Side-chain edits to an antibody Fv designed against a bacterial ATP-binding protein

The target was a bacterial ATP-binding protein, or possibly one domain of it: MQQGESLTLEFKSDAKCLPDCDLIAAVVSLANTNGGSLILGVEGSGEVTGLHRKHQSMQGLSAFIANKTTPPVFVEVIGHQLDDCTIAQIIVQKSRQLISTSEDLLQHRRFVVA

Starting Fv, with VH and VL each numbered sequentially: VH: EVHLVESGGGLVQPGRSLRLSCAASGFLAIIGSMHWVRQAPGKGLEWVSDINQDGSKTGYADSVKGRFTVSRDNAKNSLYLQMNSLRGEDTAIYYCAKGYTFRPPGRTKHFSVWGQGTTVTVSS VL: DIQMTQSPILLSASVGDRVTITCRASQSIGDDLNWYQQRTNGSPRLLIYAASSLRSGVPSRFSGSGSGTDFTLTINSLQPDDEADYYCQQIDSSNRATFGAGTRLEIK

Predicted structure:
């Protein structure tokens, strides 16, 4: 994979309901490098597997991410339909400051039910 | 939604070259495979070529192998077909089509989005 | 290469009829069979994928069945807008695609 997901796009599977800590780690990684989009519901290979049924709503995700990052990262979250699958795009801008995860994130597992 | 618009068709003499473009727009236009499919006047659909998501693998129908080259530029969300040594039998409407692989293990591929086509006429 | 044999080549029917188009693959393709509609002067449009899965937005009067080598597209209660060419298609793991020769459906 010469230019795959590392060129401003990072894919994360949600087929098995992506844990919050993995989501936040991916956002932090993008913010600390060059920014980009985190695409939830697409495999690293580019296969479209969609959002888990428990993650069909993206309401509150931006606020959740801001609360779990230090300093807070403010992202834009956009849902997309590809045929009958829903996927999420989380737009992360490069941070001028080094971003870390909040300890509260790792103790506080919550996600929106579909 | 993804939209596909083909361009570059026209009238050319046999033996000459032509380059088709397909501009993709919409979210994640870069993921998935891209395909060229042609349709000669009064005939059915014929698959011509494909290219995978990162451009590392390409395929061609036997009728065009060695003469046609597919490429994509993911920064521009564009697909190209370089057609060399054109023959009368290459006369057709050329469609751009986009395929996704859905649900692991990638159970069924299909062409989800089609363009409106661009016409190539090879005539002396 | 996999050959797709589609029949009939031409089908003429009346509004309200039930029509059936068949497609046979030269070797087993599981359920990796798609159906496309192409109206006069239009682009192809996906109707059915994975042999029997109806694409969102396609009327429920369309249905697909079959597996292995023999596949069927059925249109119940034919409507005037169903006048079109219909193509079956398979795509292998290497993205090589093969279409049937097509069926022209004419409405009387």
């Amino acid at each position: 994979m010469q230019q795959g997901e590392s060129l401003t796009l990072e894919f994360k599977s949600d087929a098995k309901c992506l844990p919050d800590c993995d989501l936040i780690a991916a956002v932090v990684s993008l913010a600390n490098t060059n920014g980009g989009s985190l695409i939830l519901g697409v495999e690293g290979s580019g296969e479209v597997t969609g959002l888990h049924r428990k993650h069909q709503s993206m309401q509150g995700l931006s606020a959740f991410i801001a609360n779990k990052t230090t300093p807070p990262v403010f992202v834009e979250v956009i849902g997309h339909q590809l045929d009958d699958c829903t996927i999420a795009q989380i737009i992360v801008q490069k941070s001028r400051q080094l971003i870390s995860t909040s300890e509260d994130l790792l103790q506080h597992r919550r996600f929106v039910v579909a | 939604e993804v939209h596909l618009v083909e361009s570059g068709g026209g009238l050319v003499q046999p033996g000459r070259s032509l380059r088709l473009s397909c501009a993709a727009s919409g979210f994640l236009a870069i993921i998935g495979s891209m395909h060229w499919v042609r349709q000669a006047p009064g005939k059915g659909l014929e698959w011509v070529s494909d290219i995978n998501q990162d451009g590392s693998k390409t395929g061609y129908a036997d009728s065009v192998k060695g003469r046609f080259t597919v490429s994509r530029d993911n920064a521009k969300n564009s697909l190209y077909l370089q057609m060399n040594s054109l023959r009368g039998e290459d006369t057709a409407i050329y469609y751009c089509a986009k395929g996704y692989t859905f649900r692991p293990p990638g159970r069924t591929k299909h062409f989800s989005v089609w363009g409106q086509g661009t016409t190539v006429t090879v005539s002396s | 290469d996999i050959q797709m044999t589609q029949s009939p080549i031409l089908l003429s029917a009346s509004v309200g009829d039930r029509v059936t188009i068949t497609c046979r693959a030269s070797q087993s393709i599981g359920d990796d069979l798609n159906w496309y509609q192409q109206r006069t002067n239009g682009s192809p449009r996906l109707l059915i994928y994975a042999a029997s899965s109806l694409r969102s937005g396609v009327p429920s009067r369309f249905s697909g069945s079959g597996s292995g080598t023999d596949f069927t597209l059925t249109i119940n209660s034919l409507q005037p807008d169903d006048e079109a060419d219909y193509y079956c298609q398979q795509i292998d793991s290497s993205n090589r695609a093969t279409f049937g020769a097509g069926t022209r459906l004419e409405i009387k």

All structures and binding outcomes came from computational prediction, and none was measured.

Variant 1 carried VH Y100K, replacing a CDR-H3 tyrosine that lay against target V48 and L82. By the model's reckoning, it was a far weaker binder than the starting design, which remained the incumbent. The complex could not be modelled reliably, so the lysine's contacts were unknown. A charged, flexible side chain was probably a poor substitute for an aromatic ring beside these hydrophobic residues.

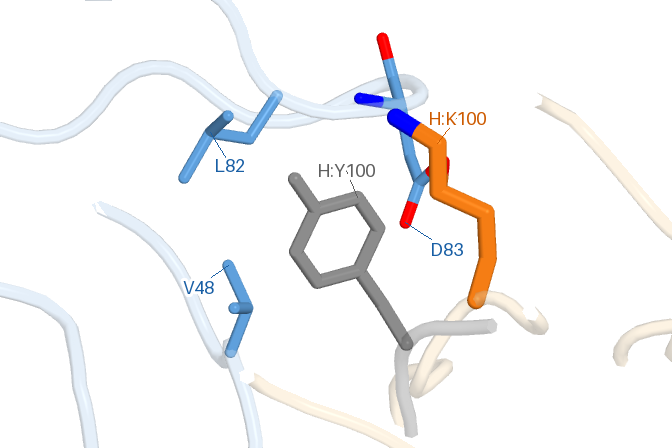
VH Y100K near target V48, L82 and D83, with the old side chain gray, the new one orange and target residues blue. Only one of the repeated predictions is pictured each time, with dashes for its possible hydrogen bonds; a bond that most other predictions lack is treated as absent in the text.

Variant 2 introduced VH I30M in CDR-H1, where isoleucine contacted target L9. The predicted effect on binding was neutral, and the edit was not kept. Methionine found no consistent partner on the target, suggesting that this position's contact with target L9 contributed little.

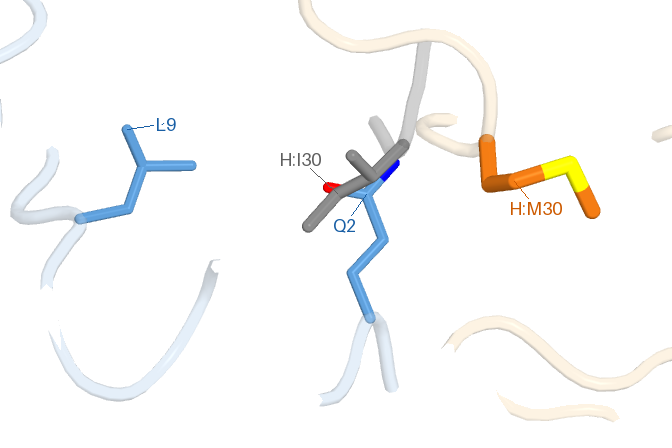
VH I30M with target Q2 and L9.

Variant 3, VH I30V, shortened the same isoleucine beside target L9. Computed affinity held steady, and the incumbent stayed. Valine still reached the target leucine, so the extra carbon of isoleucine appeared dispensable.

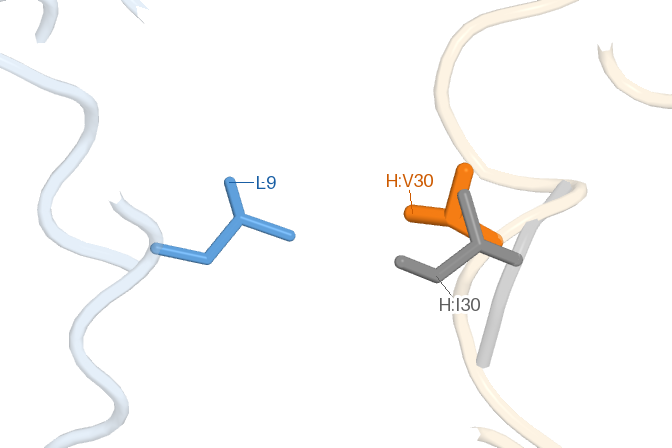
VH I30V beside target L9.

Variant 4 made the CDR-H3 edit VH S112Q at a serine that hydrogen-bonded to target D83. Adding it was expected to leave binding about the same, and it was not carried forward. Glutamine preserved the hydrogen bond, apparently serving as an equivalent donor despite its length. Elsewhere, VH Q53 gained contact with target F11, while VL framework residue Y49 lost its hydrogen bond to target D84.

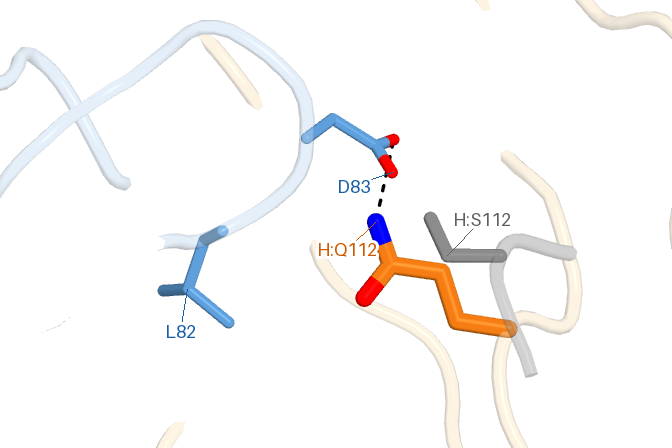
VH S112Q with target L82 and D83.

Variant 5, VH I30P, put proline in place of the isoleucine touching target L9. The model rated it about as good a binder as the incumbent, which was retained. Proline maintained that contact. VH I31 newly met target G46 and VL Y49 met target D83, while VH Y100 parted from target L82. Tolerance of methionine, valine and proline suggested that VH position 30 did not require a particular nonpolar shape.

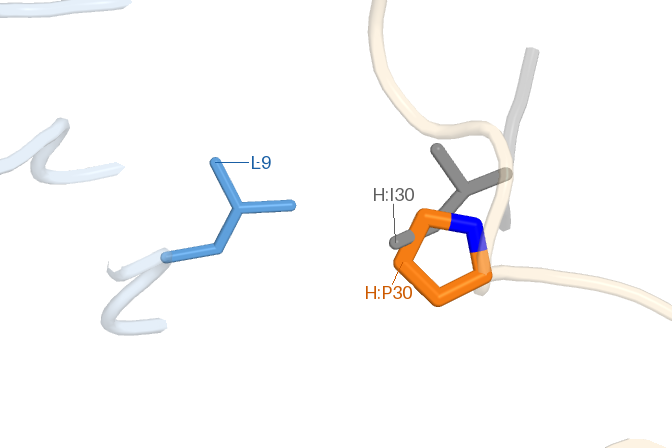
VH I30P beside target L9.

Variant 6 combined VH D54H, F102H, H110N and S112N. In CDR-H3, F102 had nestled among target V48, L82, D83 and C85, and VH H110 and S112 had hydrogen-bonded to target D83; D54 in CDR-H2 had no regular target partner. The prediction for binding was unfavorable, and the set was discarded. No dependable structure of the complex emerged. Placing a smaller, polar ring in the phenylalanine's largely hydrophobic site was a plausible cause, but it could not be separated from the other edits.

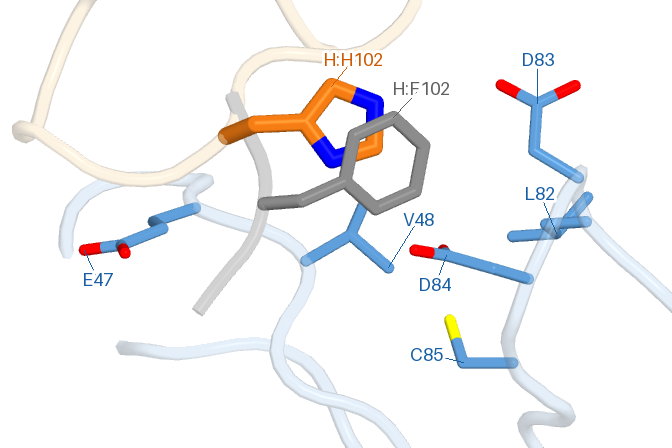
VH F102H among target E47, V48, L82, D83, D84 and C85.

Variant 7 carried VL L54Y, at a CDR-L2 leucine that only grazed target D84. Predicted affinity was essentially unchanged, and leucine was kept. The tyrosine made no persistent target contact, so the position probably lay too far toward the edge of the interface for a larger ring to matter.

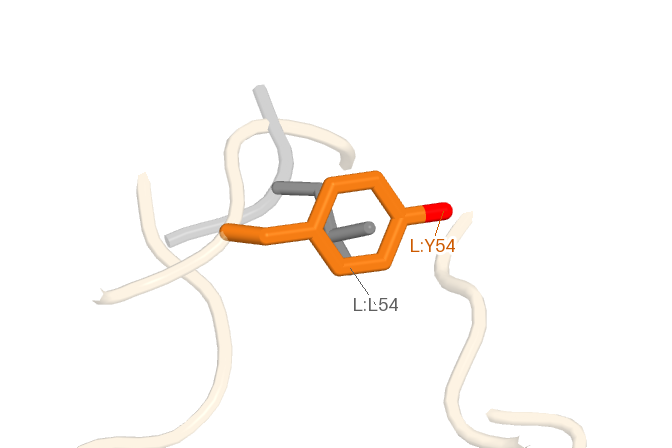
VL L54Y, with no target residue near enough to be drawn.

Variant 8 introduced VH P104R, replacing a CDR-H3 proline that had no stable contact with the target. This edit was predicted to make binding much tighter, and the variant became the incumbent. The arginine lay against target C85, and nearby VH R107 gained a salt bridge to target E47. The long side chain probably supplied packing that proline could not, while removing proline's backbone constraint may have helped the loop settle against this acidic surface.

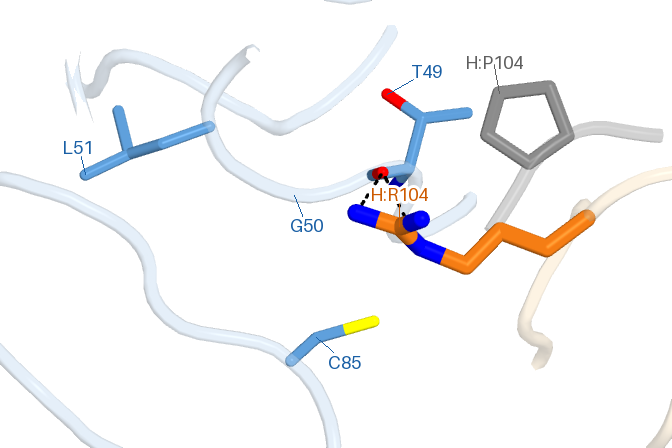
VH P104R with target T49, G50, L51 and C85, the old binder superimposed on the new pose.

Variant 9 combined VH L28N, F102L, R103H and H110N. In CDR-H1, L28 had touched target H80, L82 and I87. VH F102 had occupied its site around target V48 and L82, and VH H110 had hydrogen-bonded to target D83. In CDR-H3, R103 had formed salt bridges with target E43 and E47 and a backbone hydrogen bond with target V48. By the model's estimate, the variant was a far weaker binder than the incumbent, and it was dropped.

VH N28 merely brushed target H80 and L82, VH L102 retained only target D83, VH H103 shifted to target T49 and C85, and VH N110 had no lasting partner. Although VH Q53 gained target G46, the backbone bond from VH T101 to target V48 and the salt bridge from VH R107 to target E47 disappeared. The joint loss of hydrophobic packing, charge pairing and backbone bonding probably explained the decline, with no single edit identifiable as the cause.

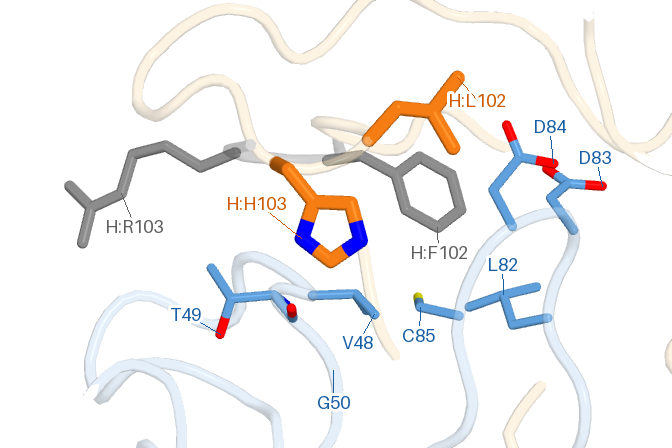
VH R103H and F102L with target V48, T49, G50, L82, D83, D84 and C85.

Variant 10 carried VH F102I, R103L, R104H and H110N. These replaced the ring against target V48 and L82, the arginine paired with target E43 and E47, the arginine on target C85, and the histidine bonded to target D83. The computed effect on binding was strongly unfavorable, and the incumbent stood. VH I102 and L103 made only glancing contact with target D84 and T49, respectively, and VH H104 and N110 engaged nothing consistently. New contacts of VH Q53 with target G46 and VH Y100 with target V48 evidently did not compensate. Together with variant 9, this suggested that CDR-H3 depended on its aromatic and basic side chains as a group.

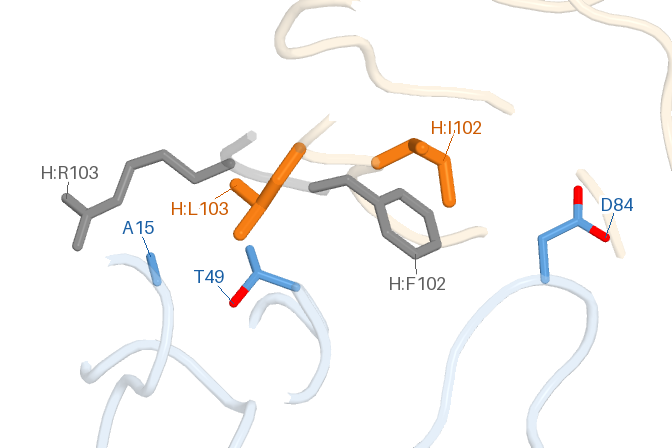
VH F102I and R103L with target A15, T49 and D84, the old binder superimposed on the new pose.

Variant 11 made the CDR-H1 edit VH F27L, at a phenylalanine that spanned target L9, I39, H80 and Q89. Modelled affinity declined, and phenylalanine was retained. Leucine reached only target S6 and L9. VH L28 also lost target L82, while VH R103 gained target T49. In this background, the smaller side chain seemed to leave CDR-H1 with too little hold on the target's strands.

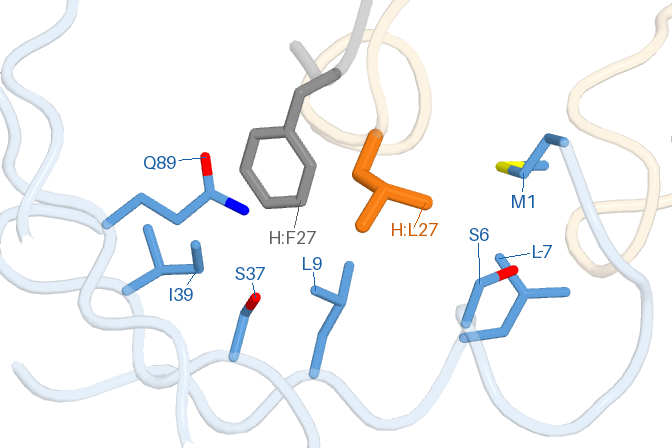
VH F27L near target S6, L7, L9, S37, I39 and Q89.

Variant 12, VH R107S, removed the CDR-H3 arginine that formed a salt bridge with target E47. The edit was expected to weaken binding and was not adopted. Serine scarcely reached the glutamate, although VH R103 again picked up target T49. The result pointed to a real contribution from the charge pair, which a short, neutral side chain could not supply.

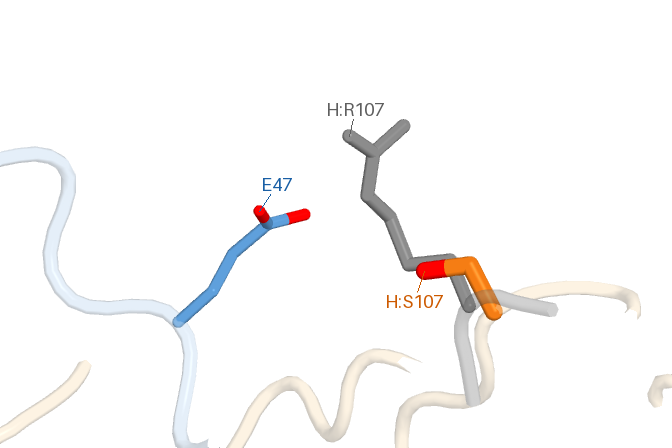
VH R107S beside target E47.

Variant 13 introduced VH P105G at a CDR-H3 proline with no sustained target contact. The model judged it a stronger binder than the incumbent, which it replaced. Glycine did not engage the target either, but VH R103 gained contact with target T49. That contact had also appeared in variants 11 and 12, so it did not by itself explain the gain. Greater backbone freedom may have let the neighboring arginines sit with less strain.

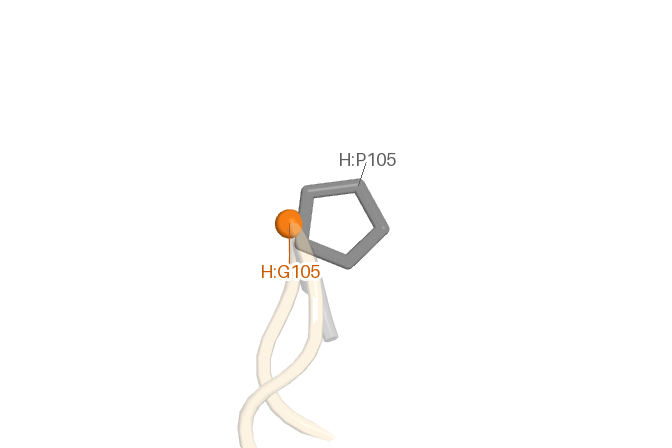
VH P105G, with no target residue near enough to be drawn.

Variant 14 combined VH L28V, I30L, K57R and H110R. In the incumbent, VH L28 only skimmed target H80, L82 and I87, VH I30 touched target L9, and K57 in CDR-H2 had no settled partner. VH H110 lay against target D83 and hydrogen-bonded to it. The predicted effect on binding was favorable, and all four edits were carried forward.

VH V28 now rested on target H80 and L82, VH L30 kept target L9, VH R57 remained unengaged, and VH R110 formed a salt bridge with target D83. VH F27 added target S37, while VH R103 lost target T49. The new charge pair and a closer fit of the compact valine were both plausible contributors, but neither was tested alone.

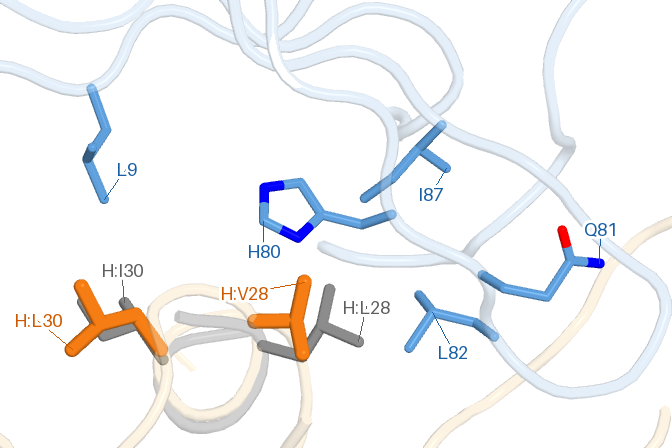
VH L28V and I30L with target L9, H80, Q81, L82 and I87.

Variant 15 repeated VH F27L in the new incumbent, where the ring contacted target L9, S37, I39, H80 and Q89. Predicted affinity held roughly steady, and phenylalanine stayed. Leucine made only marginal contact with target L7, L9, S37 and Q89. VH I31 gained target F11, and VH V28 lost target L82. These contacts did not readily account for the difference from variant 11. The intervening edits may have made the interface less reliant on the ring.

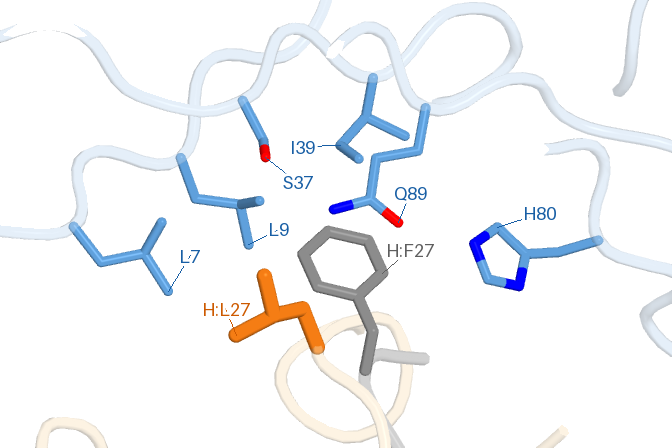
VH F27L with target L7, L9, S37, I39, H80 and Q89.

Variant 16 restored four starting residues through VH V28L, L30I, R104P and R110H. VH V28 had contacted target H80 and L82, and VH L30 target L9. VH R104 had lain against target T49 and C85, hydrogen-bonding to the threonine's backbone, and VH R110 had paired with target D83. These edits were predicted to make binding much weaker and were rejected.

VH L28 only brushed target I87, VH I30 kept target L9, VH P104 had no stable contact, and VH H110 returned to a hydrogen bond with target D83. VH F27 lost target S37, and VH R107 lost its salt bridge to target E47. Because this mirrored variant 8, the proline probably accounted for much of the decline, although the other reversions may have added to it.

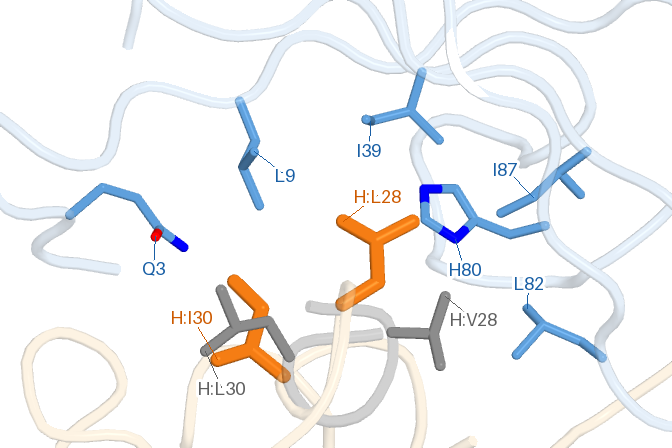
VH V28L and L30I with target Q3, L9, I39, H80, L82 and I87.

The best design overall was variant 14, which was predicted to bind far better than the starting Fv and had a confidently modelled interface. It carried VH L28V, I30L, K57R, P104R, P105G and H110R, with VL unchanged.

Final sequence: VH: EVHLVESGGGLVQPGRSLRLSCAASGFVALIGSMHWVRQAPGKGLEWVSDINQDGSRTGYADSVKGRFTVSRDNAKNSLYLQMNSLRGEDTAIYYCAKGYTFRRGGRTKRFSVWGQGTTVTVSS VL: DIQMTQSPILLSASVGDRVTITCRASQSIGDDLNWYQQRTNGSPRLLIYAASSLRSGVPSRFSGSGSGTDFTLTINSLQPDDEADYYCQQIDSSNRATFGAGTRLEIK

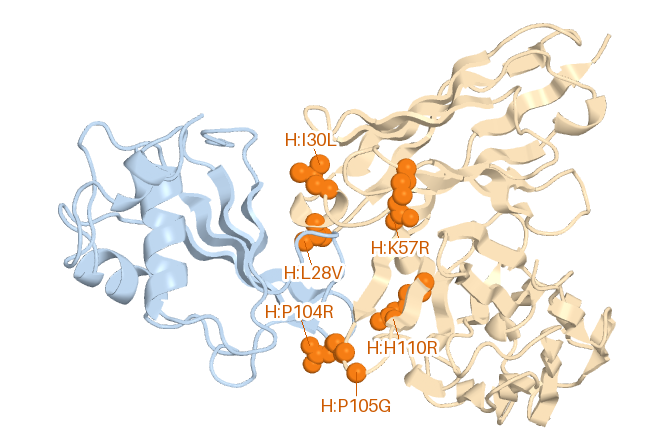
The final complex, with the target pale blue, the binder pale orange and side chains that differ from the start as orange spheres.

Overall, the predictions favored a binder that covered the target's hydrophobic residues and met the neighboring acidic loops with arginines. CDR-H3 carried most of the interface. Aromatic VH Y100 and F102 covered the patch formed by target V48, L82 and C85, while VH T101 and R103 bonded backbone to backbone with target V48. VH R103 paired with target E43 and E47, VH R107 with target E47, and VH R110 and VL R55 with target D83. Single edits supported arginine at VH 104, against target T49 and C85, and glycine at VH 105, each in place of proline.

In CDR-H1, the predictions favored nonpolar side chains but were less particular about shape. Phenylalanine was the safer choice at VH 27, although its advantage depended on the background, valine fitted at VH 28, and VH 30 accepted several alternatives. The changes to avoid were lysine at VH 100, serine at VH 107 and a return to proline at VH 104. Replacing VH F102 or R103, or placing asparagine at VH 110, also accompanied weaker predicted binding, although only combined edits supported that caution.